Q: What is the target?

A: It is a DUF1540 domain-containing protein from Roseburia, possibly just one domain of it.

Q: The target sequence is: MTELKCSVRSCSFQKDDCCCRGNITVEGAHANRNSETSCGSFEEKKNCGCANSTGKPPKMSDVTCEAVNCKFNEGRKCHAKDIQVAGTNACTCMETECASFCCS

The starting minibinder, 94 residues long, is: NHHARAQAAALFDFMMRVAGGRLSPAQRRTIEKILRWFAGGEATEKVQESLAKTARKNFSKSEIRRIVRFARSQPGRSDALNRILAVLEEAANQ

Co-folded model of the target and the binder:
């Protein structure tokens, strides 16, 4: 549905600048800028037992989004052509963000 | 609401004083973001875990106890501040 790129290399699901999950949730219902959002699906690699994929990550993902002030958000889904999730060296989900957030 | 946001801001300022300037701009933004999410009523279980992890990562147990003491001293504590306090108290005991 949306092309998802992710630079959060500390996440268990990140591979080849993409996400191995078929769906993610972007959080931040009160966000007015990208830094006030987060990837709620983030899991730190140190967490044993998390899903780890050796397969090719999908380029398209189903992005649920709670950031209702984003112009791409319609019905709590992202309708952007593509998005970028960022958070270099994130240890928690609160250190990630949707870098493509655009306040309407 | 306004009161919860004011208490979160006061707590953030105190935490930065305890840190004594040792935190990076990114670390400070993360702490502020977490506290604002509590103040806005968005403190899900993951946000609470993030506060605990961030507190243990950036502050010693004695520093966390100082932060808890400050939070307890606030008159008319909002529900948000009480939830923050509960997380920090547990973090100080680990």
């Amino acid at each position: 549905m949306t092309e998802l790129k992710c630079s959060v290399r500390s996440c268990s699901f990140q591979k080849d600048d993409c996400c191995c999950r078929g769906n993610i949730t972007v959080e931040g219902a009160h966000a007015n800028r990208n830094s006030e959002t987060s990837c709620g699906s983030f899991e730190e690699k140190k967490n044993c037992g998390c899903a780890n994929s050796t397969g090719k990550p999908p380029k398209m993902s189903d992005v649920t989004c709670e950031a209702v002030n984003c112009k791409f958000n319609e019905g709590r889904k992202c309708h952007a052509k593509d998005i970028q999730v960022a958070g270099t060296n994130a240890c928690t989900c609160m250190e990630t963000e949707c870098a493509s957030f655009c306040c309407s | 609401n306004h009161h919860a946001r004011a208490q979160a801001a006061a707590l953030f300022d105190f935490m930065m004083r305890v840190a004594g300037g040792r935190l990076s701009p990114a670390q400070r933004r993360t702490i502020e973001k977490i506290l604002r999410w509590f103040a806005g009523g968005e403190a899900t279980e993951k946000v609470q875990e993030s506060l605990a992890k961030t507190a243990r990562k950036n502050f010693s147990k004695s520093e966390i106890r100082r932060i808890v003491r400050f939070a307890r001293s606030q008159p008319g504590r909002s529900d948000a501040l009480n939830r923050i306090l509960a997380v920090l108290e547990e973090a100080a005991n680990q």

Where do they meet?

A: The site is mostly loops, taking in target residues E27 to H30, much of S35 to E44, and C91 to T96. The binder faces it with helices 2 and 3 and the loop between them. All structures and binding effects here are computed, not measured.

Q: Does the T30N candidate bind less well than its parent, the starting design?

A: No, it is predicted to bind about as well. In binder helix 2, T30 rests against target M94 and E95, while asparagine touches only E95. Binder K57 also loses its salt bridge to target E95. Neither loss seems costly, but the parent, meaning the best design so far, stays the same.

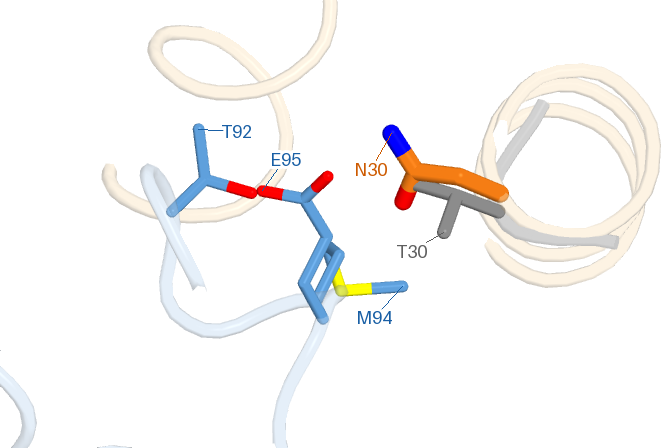
T30N is shown near target T92, M94 and E95, with the old side chain gray, the new one orange and target residues blue. Here and below, any dashes link polar atoms that lie close in one sampled model; a bond that most other predictions lack is treated as absent in the text.

Q: What happens to binding with R5Y and K57R?

A: Predicted binding goes up, and this becomes the parent. In helix 1, R5 has no steady target contact, while tyrosine grazes target H30. In helix 3, K57R trades the salt bridge with target E95 for packing against target C91. Either replacement, or both, could supply the gain.

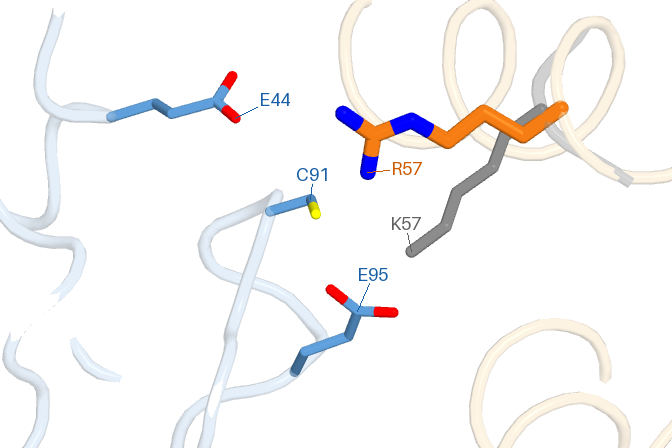
K57R is shown with target E44, C91 and E95.

Q: With W37H, E45R and R57K, is binding tightened or loosened?

A: Loosened, by the look of the prediction. In helix 2, W37 spreads across target E27, G28, T37, S38 and M94, whereas the smaller, more polar histidine reaches only M94. R57K swaps the target C91 contact back for the E95 salt bridge, and position 45 in helix 3 makes no steady contact either way. The lost tryptophan packing is a plausible cause, though it is not isolated.

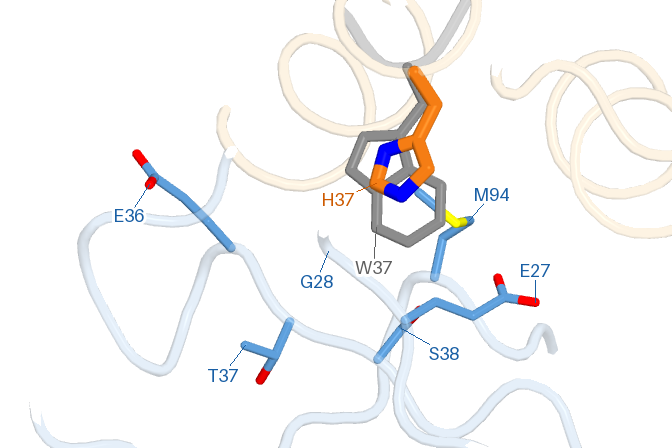
W37H is shown with target E27, G28, T37, S38 and M94.

Q: Estimate whether E42S with S50N and K53A improves, impairs or maintains binding.

A: It is expected to impair it severely, and the candidate cannot be placed reliably on the target. In the parent, loop residue E42 hydrogen-bonds to the backbone of target A29. In helix 3, S50 sits against target T92 and M94, and K53 pairs with target E44 and bonds to the C91 backbone. Alanine cannot make the lysine's polar links, but all three replacements may contribute.

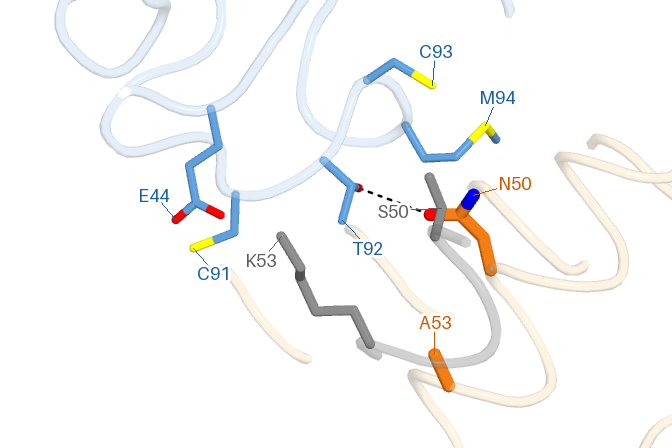
S50N and K53A are shown with target E44 and C91 to M94.

Q: I need a binder at least as good as the parent. Does E32R clear that bar?

A: Yes, it roughly matches it in the prediction, though it is not carried forward. Neither side chain at this helix 2 position touches the target steadily, which probably explains why reversing the charge matters so little.

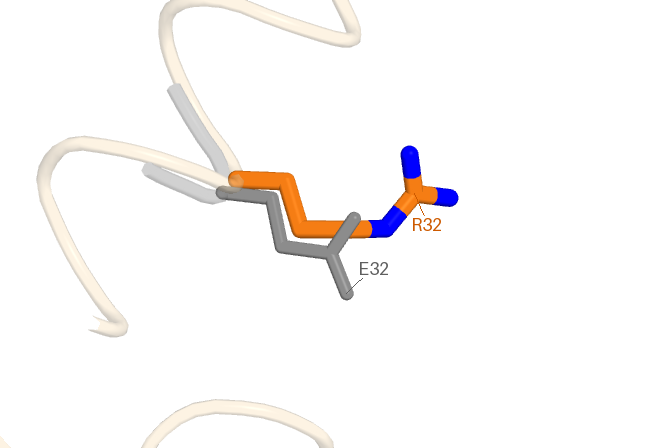
E32R is shown, with no target residue near enough to draw.

Q: What's the verdict on E32R together with K46R and S50A?

A: Favourable: computed binding improves, and all three enter the parent. In helix 3, K46 hydrogen-bonds to the backbone of target F42, while arginine bonds to that of target G40 and lies against G40 and C93. A50 keeps the serine's contacts with target T92 and M94. R32 still makes no steady contact and is neutral alone, so the gain probably comes from helix 3.

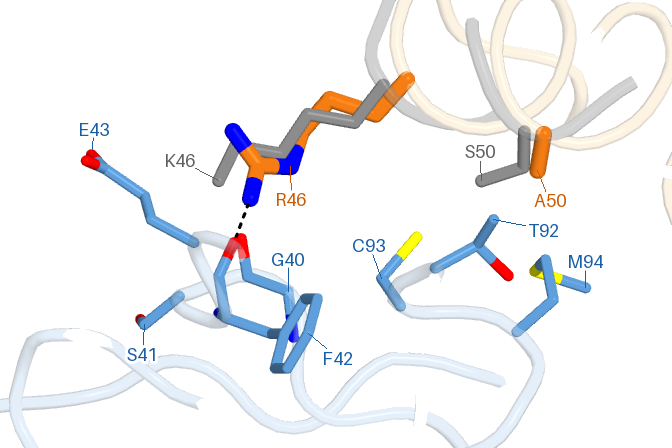
K46R and S50A are shown with target G40 to E43 and T92 to M94.

Q: Does the candidate with T30K, W37N and R46M bind less well than this parent?

A: Yes, far less well by prediction, with no dependable bound arrangement. In the parent, T30 touches target E95, W37 covers the patch around target G28 and M94, and R46 bonds to target G40. Asparagine lacks the broad ring and methionine's side chain cannot donate that hydrogen bond, so two anchors may fail together.

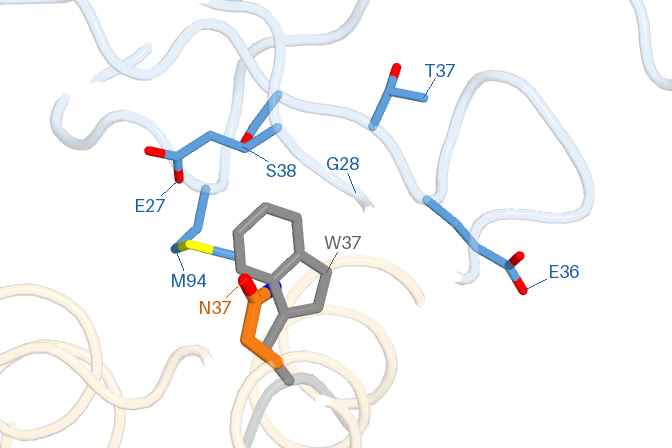
W37N is shown with target E27, G28, T37, S38 and M94.

Q: What happens to binding with K33S and W37H?

A: It is predicted to drop sharply, leaving the binder's placement uncertain. From helix 2, the parent's K33 hydrogen-bonds to the backbone of target S35, T37, M94 and T96. Lysine's charged tip suits such a cluster of carbonyl oxygens, and serine is probably too short to reach it. Its effect cannot be separated from that of shrinking W37.

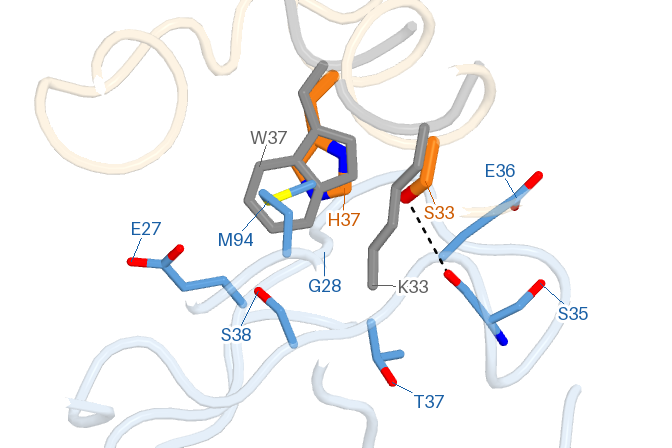
K33S and W37H are shown with target E27, G28, S35 to S38 and M94.

Q: Do W37I, E42L and A50T tighten or loosen binding?

A: They loosen it greatly in the model, and no convincing complex forms. Isoleucine removes the flat ring lying on target G28 and M94, leucine puts a nonpolar side chain by the target A29 backbone, and threonine adds a branch beside target T92. Any of these could hurt.

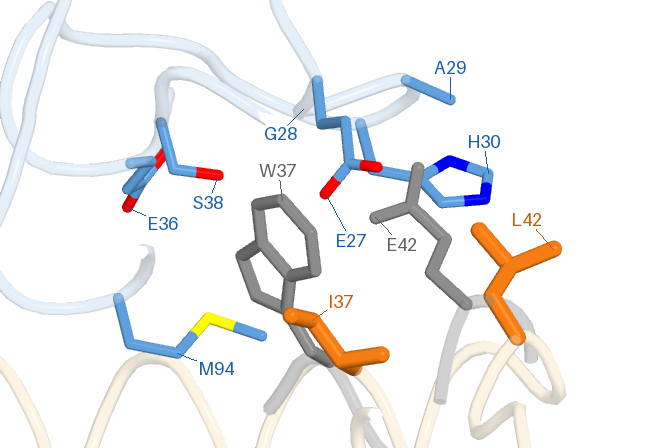
W37I and E42L are shown with target E27 to H30, S38 and M94.

Q: Would A50S alone improve, impair or maintain binding?

A: The prediction is that it impairs it. Both side chains rest on target T92 and M94, so the contacts do not explain the difference. Perhaps a methyl group suits this spot better than a hydroxyl, which is costly to remove from water. The reversal does suggest that alanine contributes to the earlier gain.

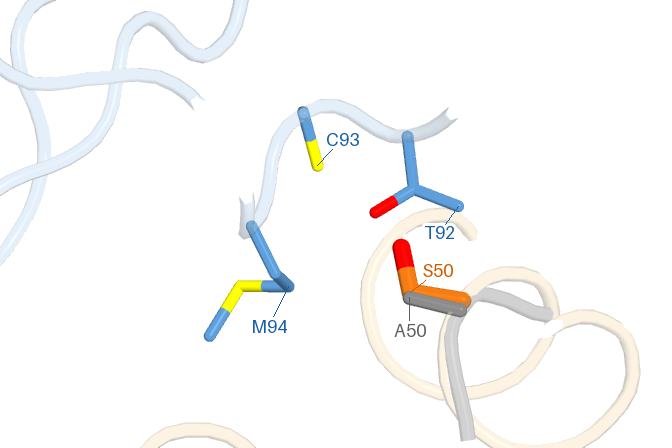
A50S is shown with target T92, C93 and M94.

Q: Is a candidate with K33E, I34L and W37R at least as good as the parent?

A: No, its modelled binding falls far short, with no trustworthy placement. All three original helix 2 residues touch target M94. Glutamate would bring negative charge to the carbonyls that K33 engages, leucine reshapes the packing, and arginine replaces a ring with a flexible charged chain. Their shares of the loss are unknown.

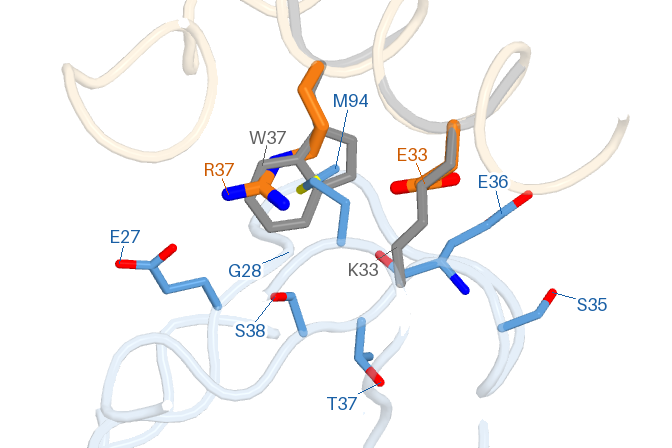
K33E and W37R are shown with the candidate laid onto the parent's pose, near target E27, G28, S35 to S38 and M94.

Q: What's the verdict on Y5S, I34W and W37M?

A: Unfavourable, with much weaker predicted binding and no settled position on the target. Binder Y5 only brushes target H30, so the helix 2 pair seems the likelier cause. Tryptophan at 34 may crowd target M94, while methionine at 37 offers no flat face.

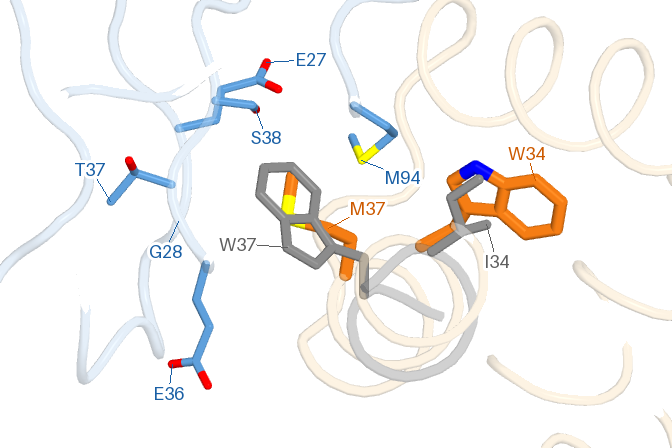
W37M and I34W are shown with target E27, G28, T37, S38 and M94.

Q: Does R57Y bind less well than the parent?

A: Yes, it is expected to. Binder R57 leans on target C91, but tyrosine finds no lasting contact. A long, flexible, positive side chain seems to suit this spot near target E95, where lysine can also reach the target.

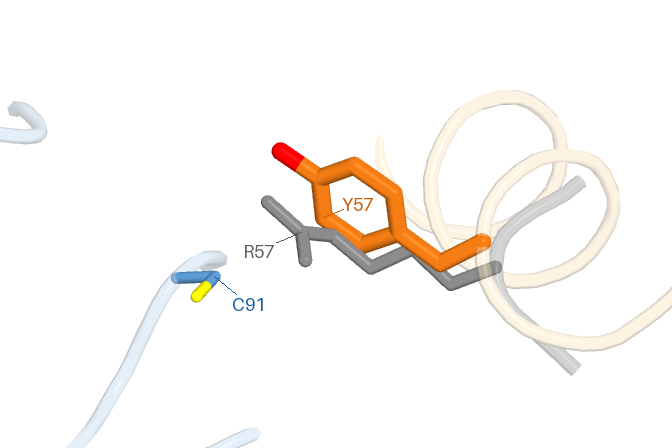
R57Y is shown with target C91.

Q: What happens to binding with R46A?

A: Computed binding goes down. Alanine loses the hydrogen bond and packing with target G40 and only skims target C93. Position 46 apparently needs both length and a hydrogen-bond donor to engage this loop.

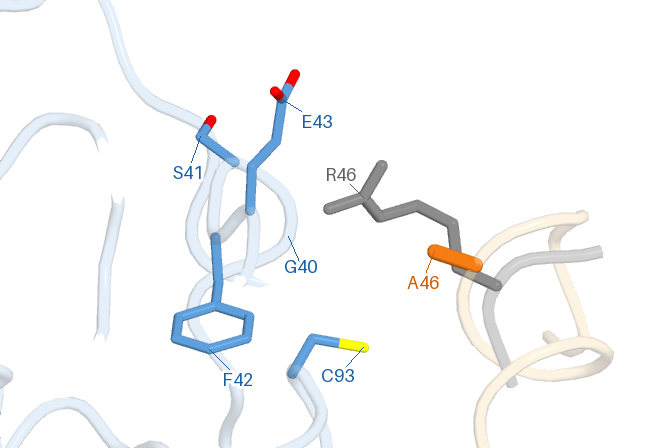
R46A is shown with target G40 to E43 and C93.

Q: With W37V and K53L, is binding tightened or loosened?

A: Greatly loosened, going by the prediction. Of the tryptophan's partners, valine retains only target M94. Leucine still touches target T92 but gives up the salt bridge to E44 and the hydrogen bond to C91. Both helices lose contacts, which may explain the size of the drop.

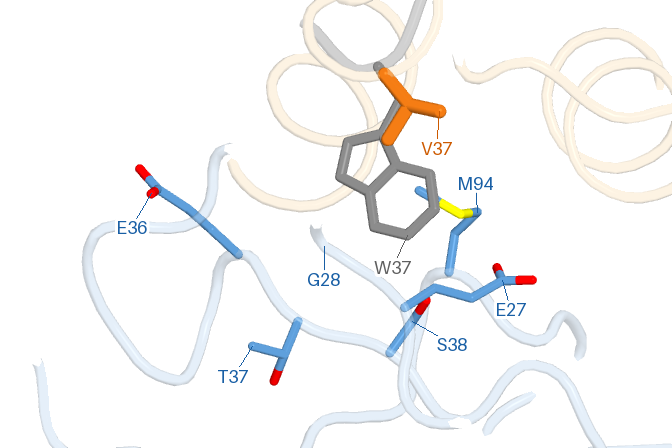
W37V is shown with target E27, G28, T37, S38 and M94.

Q: Estimate whether W37T improves, impairs or maintains binding.

A: It is predicted to impair it. Threonine hardly reaches target M94 and loses E27, G28, T37 and S38 altogether. This single replacement shows that position 37 matters in itself, probably because a small side chain leaves the patch uncovered.

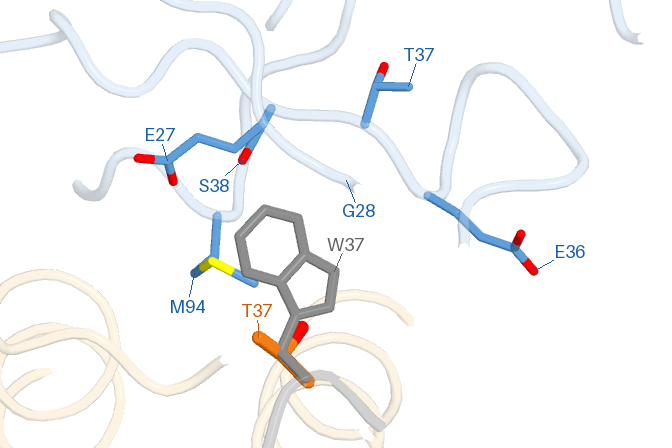
W37T is shown with target E27, G28, T37, S38 and M94.

Q: Does a candidate with Y5F, R46L and A50R at least match the parent?

A: No, predicted binding falls far short, and no reliable complex emerges. Phenylalanine removes a hydroxyl from a residue that only grazes target H30. Leucine cannot reproduce the arginine's bond to target G40, and arginine at 50 may be too bulky beside target T92 and M94. The cause is not isolated.

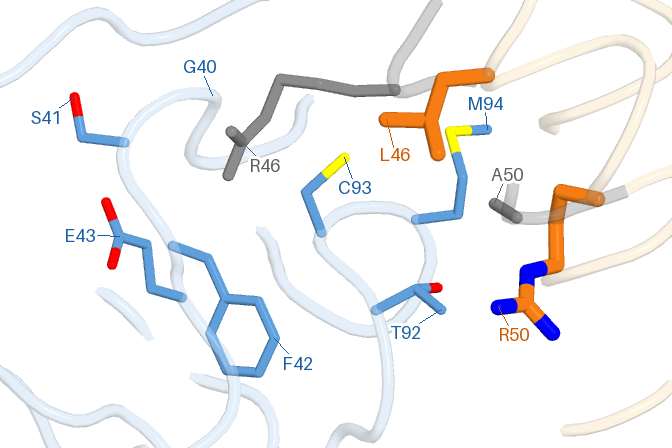
R46L and A50R are shown with target G40 to E43 and T92 to M94.

Q: What's the verdict on W37F?

A: Favourable: modelled binding improves, making this the parent. Phenylalanine keeps target E27, G28, S38 and M94, losing only T37. Nearby, binder E42 gains a hydrogen bond to the target G28 backbone and stops touching H30. The smaller nonpolar ring may cover the patch while letting the neighbouring loop settle better.

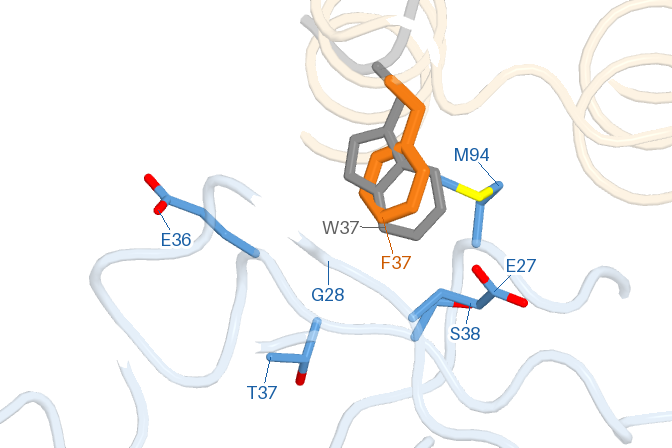
W37F is shown with target E27, G28, T37, S38 and M94.

Q: Does E42R bind less well than this parent?

A: Yes, much less well by prediction. Arginine gains a salt bridge with target E66 but loses the glutamate's packing and hydrogen bonds at target G28 and A29. The backbone hydrogen bond from binder G40 to target H30 also disappears. A carboxylate can accept hydrogen bonds from backbone amides, and the new charge pair seems a poor substitute.

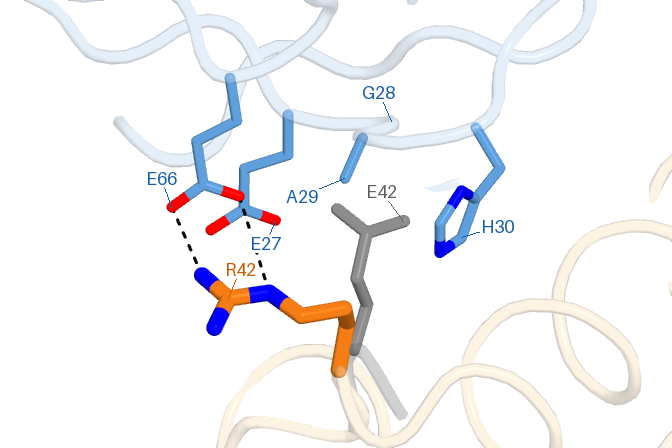
E42R is shown with target E27 to H30 and E66.

Q: Which design comes out best overall?

A: The W37F candidate, which also carries R5Y, E32R, K46R, S50A and K57R. It is predicted to bind far better than the start, with a confidently modelled interface. Its sequence is: NHHAYAQAAALFDFMMRVAGGRLSPAQRRTIRKILRFFAGGEATERVQEALAKTARRNFSKSEIRRIVRFARSQPGRSDALNRILAVLEEAANQ

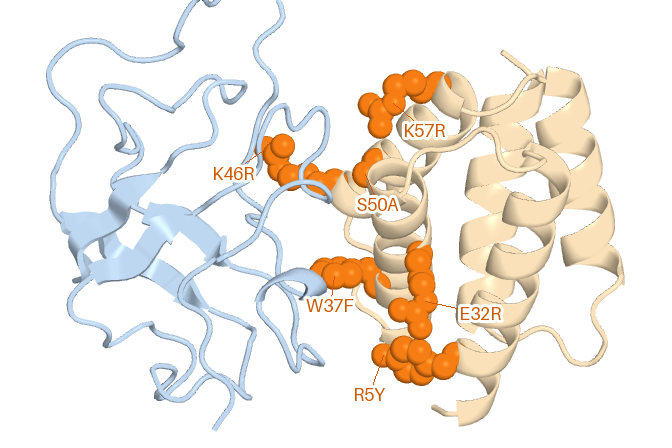
The final complex is shown with the target pale blue, the binder pale orange and side chains that differ from the start as orange spheres.

Q: What does this target want from a binder?

A: The predictions favour nonpolar packing around target M94, supplied by binder I34, F37, V47 and A50. Position 37 does best with a hydrophobic aromatic ring, phenylalanine ahead of tryptophan, and position 50 with alanine ahead of serine.

Around that core, they favour long positive side chains. Binder K33 bonds to a cluster of target backbone groups, though it is never changed alone, and neither is K53. In the final model, binder R46, K53 and R57 pair with target E43, E44 and E95 respectively, and the first two also bond to the target's backbone. Binder position 42 is best kept as glutamate, against target G28 and A29.

They argue against threonine at 37, alanine at 46, tyrosine at 57 and arginine at 42. On the weaker evidence of combined replacements, they also discourage histidine or other nonaromatic residues at 37, bulk at 50, and losing either lysine.